Target, a bacterial DUF2185 domain-containing protein: MLRRVTKLNSERRKDDSWPFRDPPEVAVFISKKILSGEEWIYCVTHDADDGAWQFHPASGFISEDDVSIVSLRTVYQLDPSIESLVDLPLGHMAWRETQRNSWEIQKNET

Starting antibody Fv, numbered sequentially along each chain: VH: DVQLQESGPSLVKPSQTLSLTCSVTGDSITRQIWSWIRKFPGNRLEYMGYVFNRRFSGYNPSLKSRISITRDTSKNQYYLDLNSVTTEDTATYYCANAFVFYWGQGTLVTVSA VL: DIVLTQSPATLSVTPGNSVSLSCRASQSVLEGLHWYQQKSHESPRLLIKYASELNSGIPSRFSGSGSGTDFTLSINSVETEDFGMYFCQQNLHSPLTFGGGTKLEIK

Modelled complex:
Amino acid sequence: MLRRVTKLNSERRKDDSWPFRDPPEVAVFISKKILSGEEWIYCVTHDADDGAWQFHPASGFISEDDVSIVSLRTVYQLDPSIESLVDLPLGHMAWRETQRNSWEIQKNET
Amino acid sequence: DVQLQESGPSLVKPSQTLSLTCSVTGDSITRQIWSWIRKFPGNRLEYMGYVFNRRFSGYNPSLKSRISITRDTSKNQYYLDLNSVTTEDTATYYCANAFVFYWGQGTLVTVSA
Amino acid sequence: DIVLTQSPATLSVTPGNSVSLSCRASQSVLEGLHWYQQKSHESPRLLIKYASELNSGIPSRFSGSGSGTDFTLSINSVETEDFGMYFCQQNLHSPLTFGGGTKLEIK
Repeated sequence: MLRRVTKLNSERRKDDSWPFRDPPEVAVFISKKILSGEEWIYCVTHDADDGAWQFHPASGFISEDDVSIVSLRTVYQLDPSIESLVDLPLGHMAWRETQRNSWEIQKNET
Repeated sequence: DVQLQESGPSLVKPSQTLSLTCSVTGDSITRQIWSWIRKFPGNRLEYMGYVFNRRFSGYNPSLKSRISITRDTSKNQYYLDLNSVTTEDTATYYCANAFVFYWGQGTLVTVSA
Repeated sequence: DIVLTQSPATLSVTPGNSVSLSCRASQSVLEGLHWYQQKSHESPRLLIKYASELNSGIPSRFSGSGSGTDFTLSINSVETEDFGMYFCQQNLHSPLTFGGGTKLEIK
């Protein structure tokens, strides 16, 4: 049973359906395996230095050979559950044991 | 409000390295992922690759070991280096953001003896 | 690499008529398909992003549709300023790729 994600943004309007502070066109990093549907979004990092978003599979953090750049809109369309992470602070990551679990948030392990 | 301007030589000899600079104004280069695209005679467009930081940069497999895209945050510039060029590298070169929603004016580079 | 196949390669039209340009992807790109116009001696101009979203400043006679593998750019009542090259581009799979283009020319 999927749990309903608590809305993290303060409001929704018909003209303002985009939940993130980042524009939907911002480039983000994602695993090719997630894009193909082979894996799901296991871990999300929000980099302290430059605000970059990264979307990692359960098989490990993305590498140069597995990475793709896409828009944040594309990731949201693939998995709307990332909406619950709109307030994920810089320098933090969110992870979950399965695609149906709630996110667990912690400071990035560097 | 973001502007991209390519600069570099218009003529390069075969076997040399083609080196181009993109100057970015109106935003810090650390806030986006930046890319190079080229347009061949005959209207074929090719995405060459992108640079973000030391961990993340990506190159079109067709260019593999010949290409390097780097940046200098203090100058707000990023660069293309394409090694061992041939006449088939003659093209108009554009700098752009990662998704190519912003394009520079383009600079024609001819590779000729 | 994702191959984007545009058809027709050339489309001749009398101003005032409507046209549709096709772009077909070799595998699904979801809605990560964008359309550009390029006139002679100019940089490409973004017309449509994410299959159907009209870019700011683009006339409403342009529209886009499709998802997955089959996409269409439509121009209602073509004007003389619309002649030129049209490219589709996908940004879902690395490397990002462009279609071969459709030349829109006066009949």

All structures and binding outcomes here come from prediction, not measurement.

## Candidate 1

VL K49N and Y50D replace a lysine salt-bridged to target Glu25 and a tyrosine that hydrogen-bonds to target Ser71 and rests against Arg73. The pair is predicted to diminish binding sharply and is discarded. No reliable pose emerges, but losing the bridge while adding an acid near target Glu25 may be responsible.

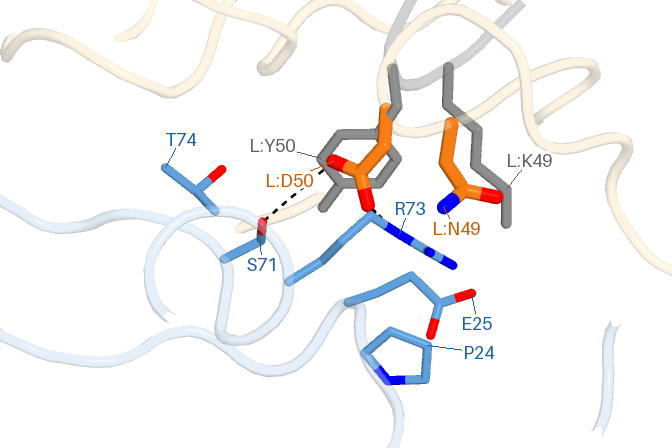
VL K49N and Y50D near target Glu25, Ser71 and Arg73, with old side chains gray, new ones orange and target residues blue. Only one of the repeated predictions is pictured each time, with dashes for its possible hydrogen bonds; the text goes by what most predictions agree on, which may be fewer bonds.

## Candidate 2

VH F101G and VL K49R alter two contacts with target Glu25, while VL E31Q alters a hydrogen-bond partner of target Gln77. Predicted binding is greatly diminished, so the starting design remains the parent. The complex cannot be modelled confidently; removal of the VH Phe101 ring is a plausible but unisolated cause.

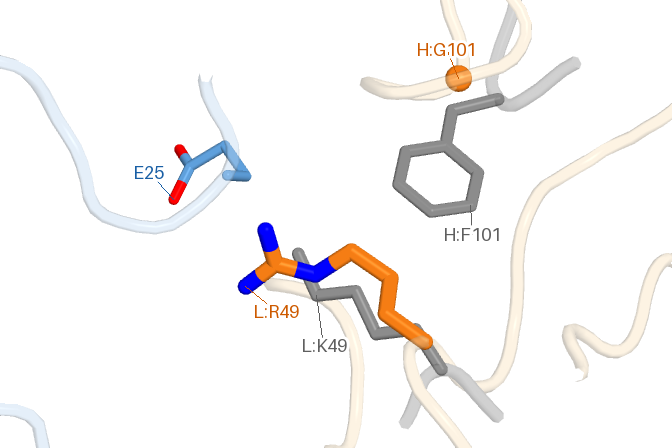
VL K49R and VH F101G beside target Glu25.

## Candidate 3

VL G32D and L96F change two residues with no consistent target contact. Together they are predicted to boost binding greatly, and this candidate becomes the parent. In a shifted pose, VL Asp32 hydrogen-bonds to target Thr74 and VL Phe96 meets target Ile69, although VH Phe56 leaves target Ile62. Both larger side chains probably help by reaching across gaps.

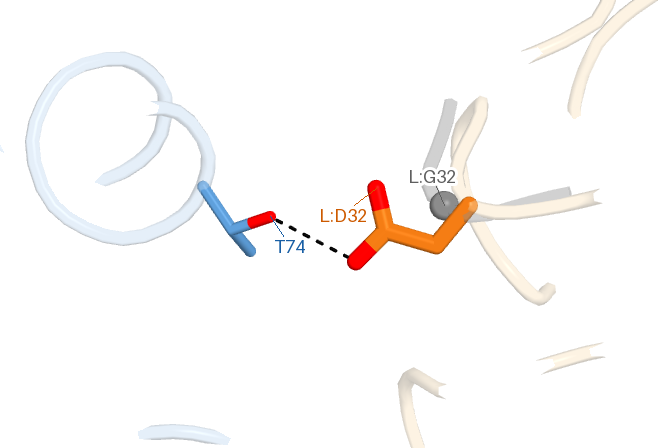
VL G32D beside target Thr74.

## Candidate 4

VH F56M, F99S and F101L remove three rings: the first contacts target Phe29 and Gln54, the second Ala27 and Ile69 through Ser71, and the third Glu25. The set is expected to diminish binding severely and is dropped. Without a dependable pose, the loss of nonpolar coverage is only a tentative explanation.

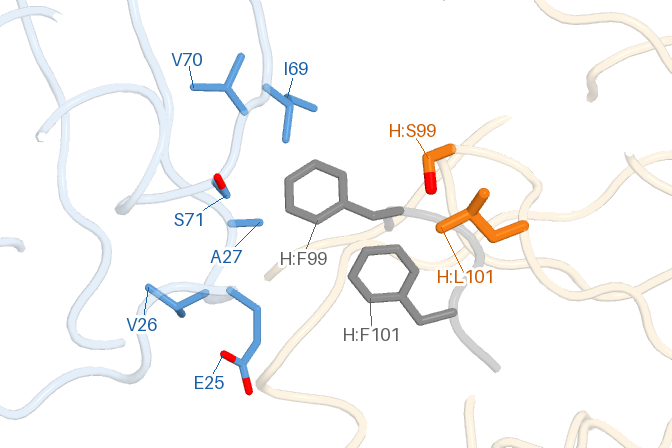
VH F99S and F101L near target Glu25, Ala27 and Ile69 through Ser71.

## Candidate 5

VH Y50L, VH F99N and VL F96R replace three aromatic residues that converge on target Ile69. Modelled binding is again sharply diminished, and the parent stands. The binder's placement is uncertain, but an amide and a charge would likely be costly to bury around an isoleucine.

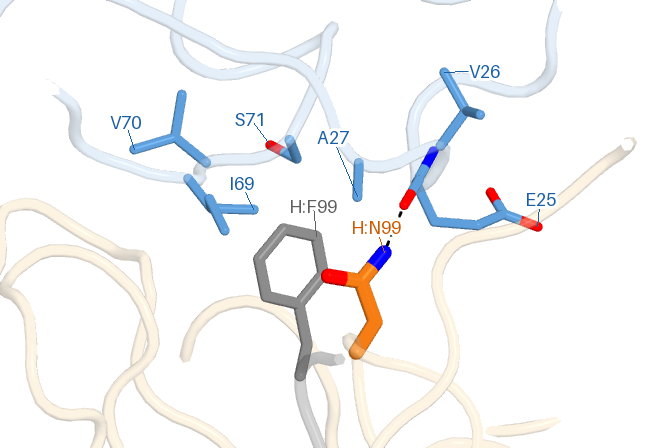
VH F99N near target Ala27 and Ile69 through Ser71.

## Candidate 6

VH I33V trims a contact with target Ala27, Phe29 and Ile69, and VH F99L shrinks the residue covering Ala27 and Ile69 through Ser71. VL S94T alters a hydrogen-bond partner of target Ser68. The combination is predicted to boost binding and is carried forward. Both VH residues release target Ile69 but keep their other contacts, VL Thr94 only grazes the target, and VL Glu31 gains a salt bridge to target Arg73. Smaller hydrophobic groups may fit these strands more comfortably, though no substitution is tested alone.

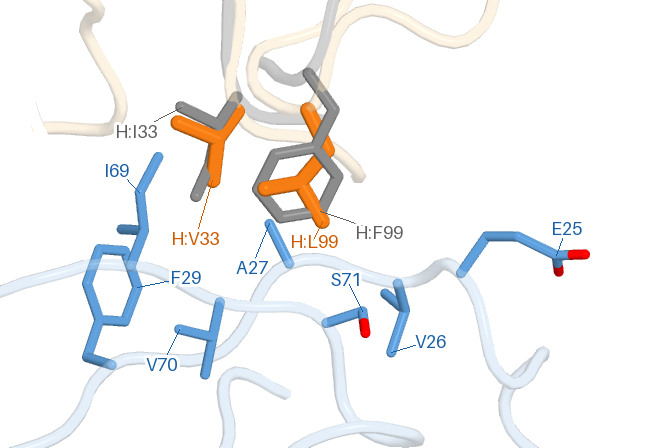
VH F99L and I33V near target Ala27, Phe29 and Ile69 through Ser71.

## Candidate 7

VH Y50I and F101Y change contacts with target Ile69 and Glu25, respectively; VL Y50P removes the ring spanning target Glu25, Ser71 and Arg73. Predicted binding diminishes, and none is kept. The VH replacements retain their partners, but VL Pro50 merely brushes target Arg73. The pose shifts, separating VH Phe52 from target Phe29, Asp50 and Ala52. New salt bridges from VH Arg54 to target Asp47 and Asp49 apparently fail to compensate.

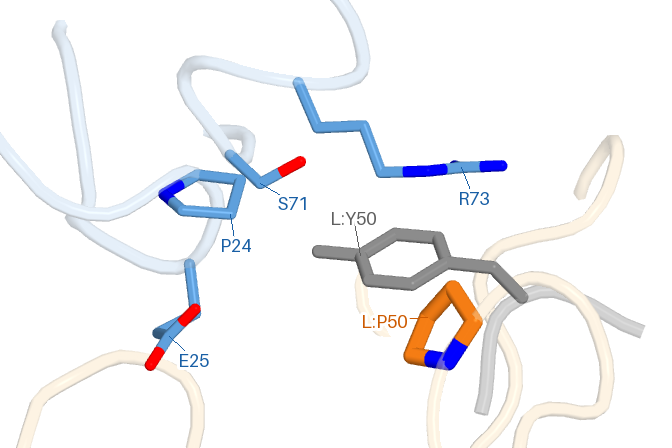
VL Y50P near target Glu25, Ser71 and Arg73.

## Candidate 8

VH A98G, VL N91G and VL T94V affect residues in marginal contact with target Ile69 and its surroundings. Binding is predicted to stay about level, leaving the parent in place. The glycines remain peripheral, while VL Val94 lies against target Ser68 and Ile69 and makes backbone hydrogen bonds to Lys32 and Ser68. Losses elsewhere, including the bridge from VL Glu31 to target Arg73, may cancel these gains.

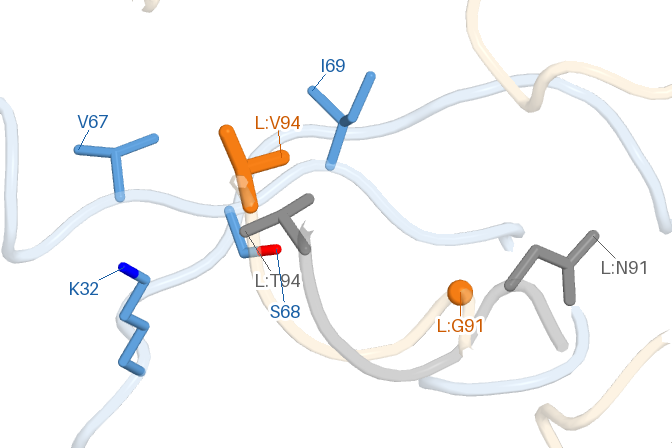
VL T94V and N91G near target Lys32, Ser68 and Ile69.

## Candidate 9

VH L99Y enlarges the residue on target Ala27, Val70 and Ser71. VL E53Q neutralizes a salt-bridge partner of target Arg73, and VL T94I alters a glancing contact near target Ser68. These substitutions are predicted to diminish binding greatly and are rejected. VH Tyr99 hydrogen-bonds to the backbone of target Ile69 and VL Ile94 adds packing, but VL Gln53 scarcely reaches Arg73, and VL Asp32 loses packing against target Thr74. The missing bridge or a poorly accommodated tyrosine may outweigh the added contacts.

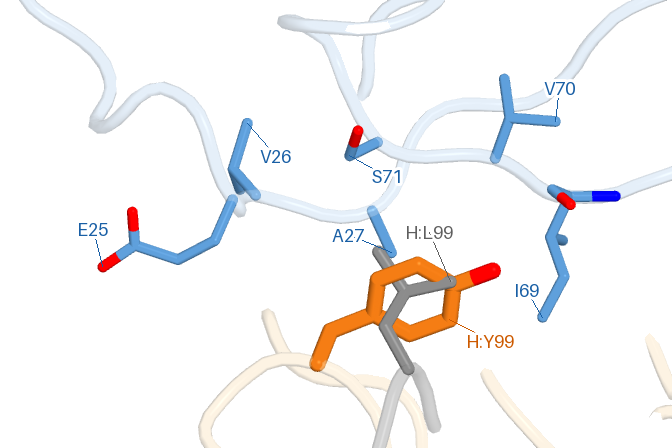
VH L99Y near target Ala27 and Ile69 through Ser71.

## Candidate 10

VH F56E replaces the ring against target Phe29, Gln54, Ile62 and Val67, and VH F101D the ring against Glu25. Computed binding is diminished, and the parent is retained. The pose moves, placing VH Glu56 near target Glu64 and leaving VH Asp101 without a stable partner. Lost packing and repulsion from acidic target residues probably both contribute.

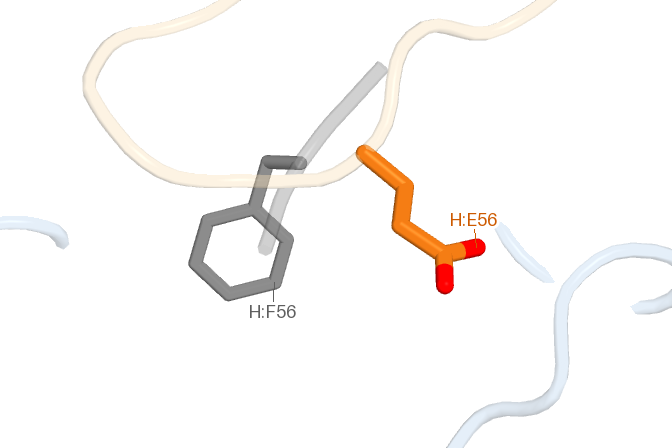
VH F56E, with the parent superimposed on the new pose.

## Candidate 11

VH F56W enlarges the ring on target Phe29, Gln54, Ile62 and Val67. VL Y50E replaces the tyrosine on target Glu25, Ser71 and Arg73, and VL T94L a light contact near Ser68. Predicted binding is essentially unchanged, and the set is not adopted. VH Trp56 keeps the same partners, and VL Leu94 sits against target Ser68 and Ile69. VL Glu50 bridges to target Arg73 while VL Glu31 loses that bridge, suggesting an exchange with little net benefit.

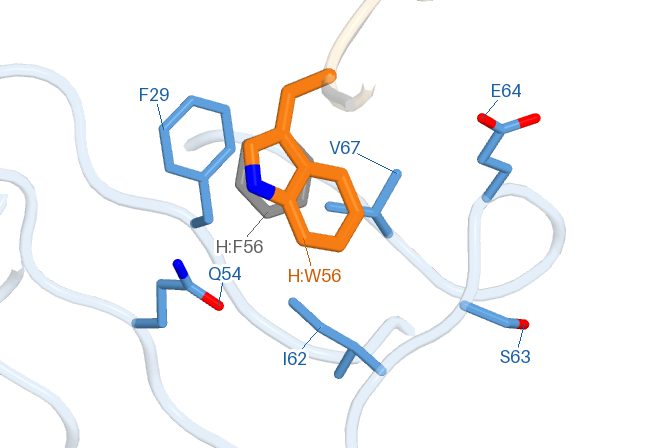
VH F56W near target Phe29, Gln54, Ile62 and Val67.

## Candidate 12

VH L99F restores the ring over target Ala27, Val70 and Ser71. VH V100G removes a side chain with no lasting contact, and VL N91T changes one skimming target Ile69 and Val70. The prediction is about the same as for the parent, which stays. VH Phe99 regains target Ile69, and the other two positions gain nothing. Phenylalanine and leucine therefore both seem acceptable at VH 99.

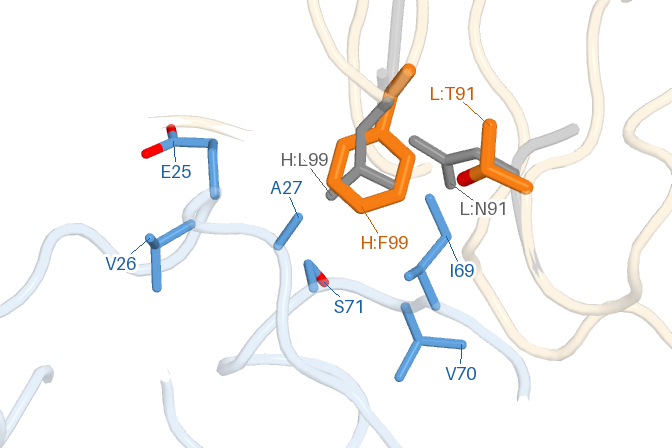
VH L99F and VL N91T near target Ala27 and Ile69 through Ser71.

## Candidate 13

VH F52R replaces a ring on target Phe29, Asp50 and Ala52, while VH T30R and N53H change residues at the edge of target Asp50. Binding is expected to hold steady, so the parent is kept. VH Arg52 still contacts target Phe29 and forms salt bridges with Asp47 and Asp50; the other replacements remain marginal. The cost of stripping water from these charges may offset their pairing.

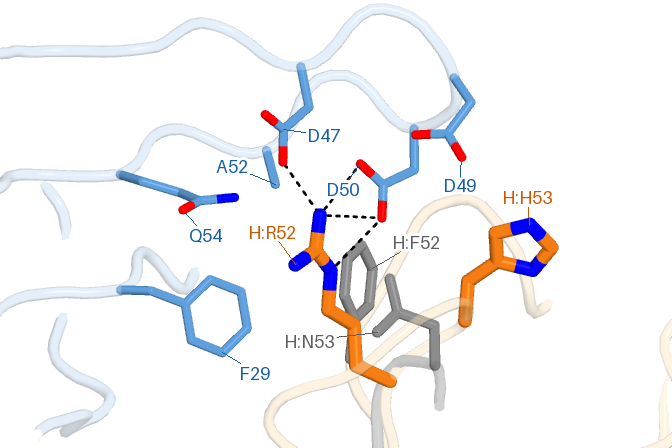
VH F52R and N53H near target Phe29, Asp47, Asp49 and Asp50.

## Candidate 14

VL N91T, L92F and H93V remodel a loosely engaged stretch of CDR-L3. VL Asn91 and Leu92 graze target Ile69 and Val70, the leucine also Leu35 and Thr74, while VL His93 has no regular partner. The trio is predicted to boost binding and enters the parent. VL Phe92 now presses against target Leu35 and Thr74, and VL Val93 against Lys32 and Leu35. Nonpolar coverage of these helical residues is the likely gain, since VL Thr91 stays peripheral.

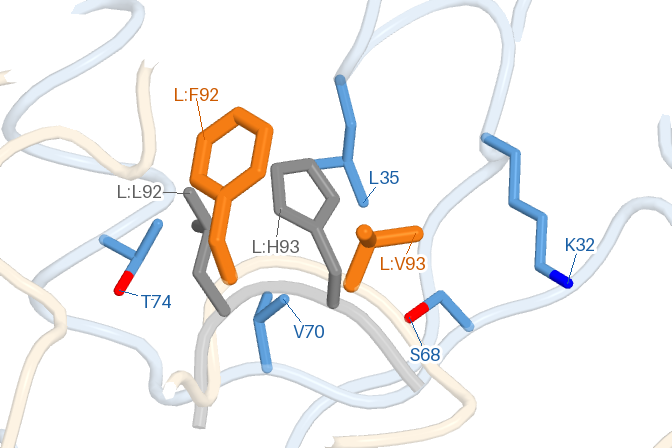
VL L92F and H93V near target Lys32, Leu35 and Thr74.

## Candidate 15

VH F56M replaces the ring now on target Phe29, Gln54 and Phe61, and VH L99H the leucine on Ser71. VL Y50D removes contacts with target Glu25, Ser71 and Arg73. The substitutions are predicted to diminish binding and are set aside. In an altered pose, VH His99 hydrogen-bonds to the backbone of target Glu25 and VL Asp50 pairs with Arg73. However, VH Met56 misses target Phe61, and both VH Phe101 and VL Lys49 lose target Glu25, which probably costs more.

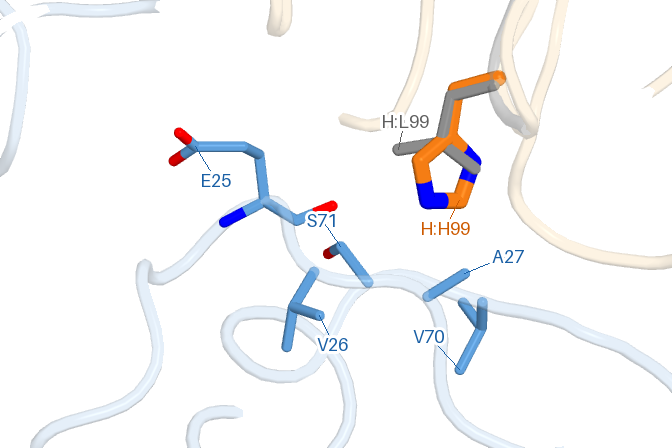
VH L99H near target Glu25, Val70 and Ser71, with the parent superimposed on the new pose.

## What the predictions favor

Candidate 14 is the best design, with predicted binding far above that of the start. It carries VH I33V and F99L with VL G32D, N91T, L92F, H93V, S94T and L96F.

Final sequence: VH: DVQLQESGPSLVKPSQTLSLTCSVTGDSITRQVWSWIRKFPGNRLEYMGYVFNRRFSGYNPSLKSRISITRDTSKNQYYLDLNSVTTEDTATYYCANALVFYWGQGTLVTVSA VL: DIVLTQSPATLSVTPGNSVSLSCRASQSVLEDLHWYQQKSHESPRLLIKYASELNSGIPSRFSGSGSGTDFTLSINSVETEDFGMYFCQQTFVTPFTFGGGTKLEIK

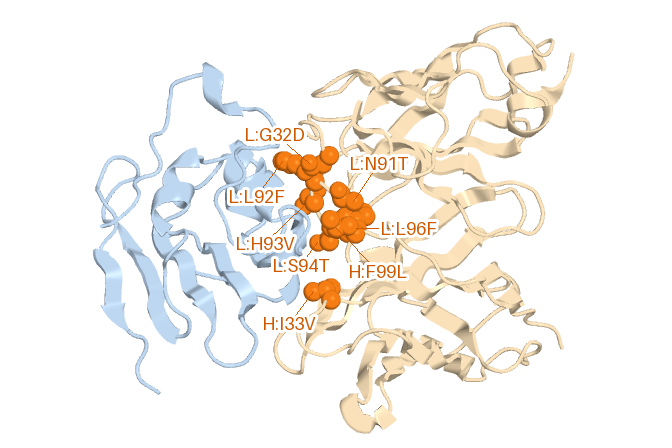
The final complex, with the target pale blue, the binder pale orange and side chains that differ from the start as orange spheres.

The predictions favor hydrophobic coverage of the target strands bearing Ala27, Phe29 and Ile69 through Ser71. Aromatic residues at VH 50, 52 and 56 and VL 96 provide it, along with valine at VH 33 and leucine or phenylalanine at VH 99. VH Trp56 and Arg52 appear tolerated in the combinations tried.

At the target helices, the favored designs put previously idle positions to use: VL Asp32 hydrogen-bonds to target Thr74, and nonpolar VL 92 and 93 cover target Leu35. They also preserve the salt bridges from VL Lys49 to target Glu25 and from VL Glu53 to target Arg73, flanked by the rings of VL Tyr50 and VH Phe101.

The predictions disfavor combinations that break those bridges, strip several aromatic rings, put polar groups at VH 99, or place acids at VH 56 and 101. Because every candidate changes several residues, these preferences for single positions remain inferences.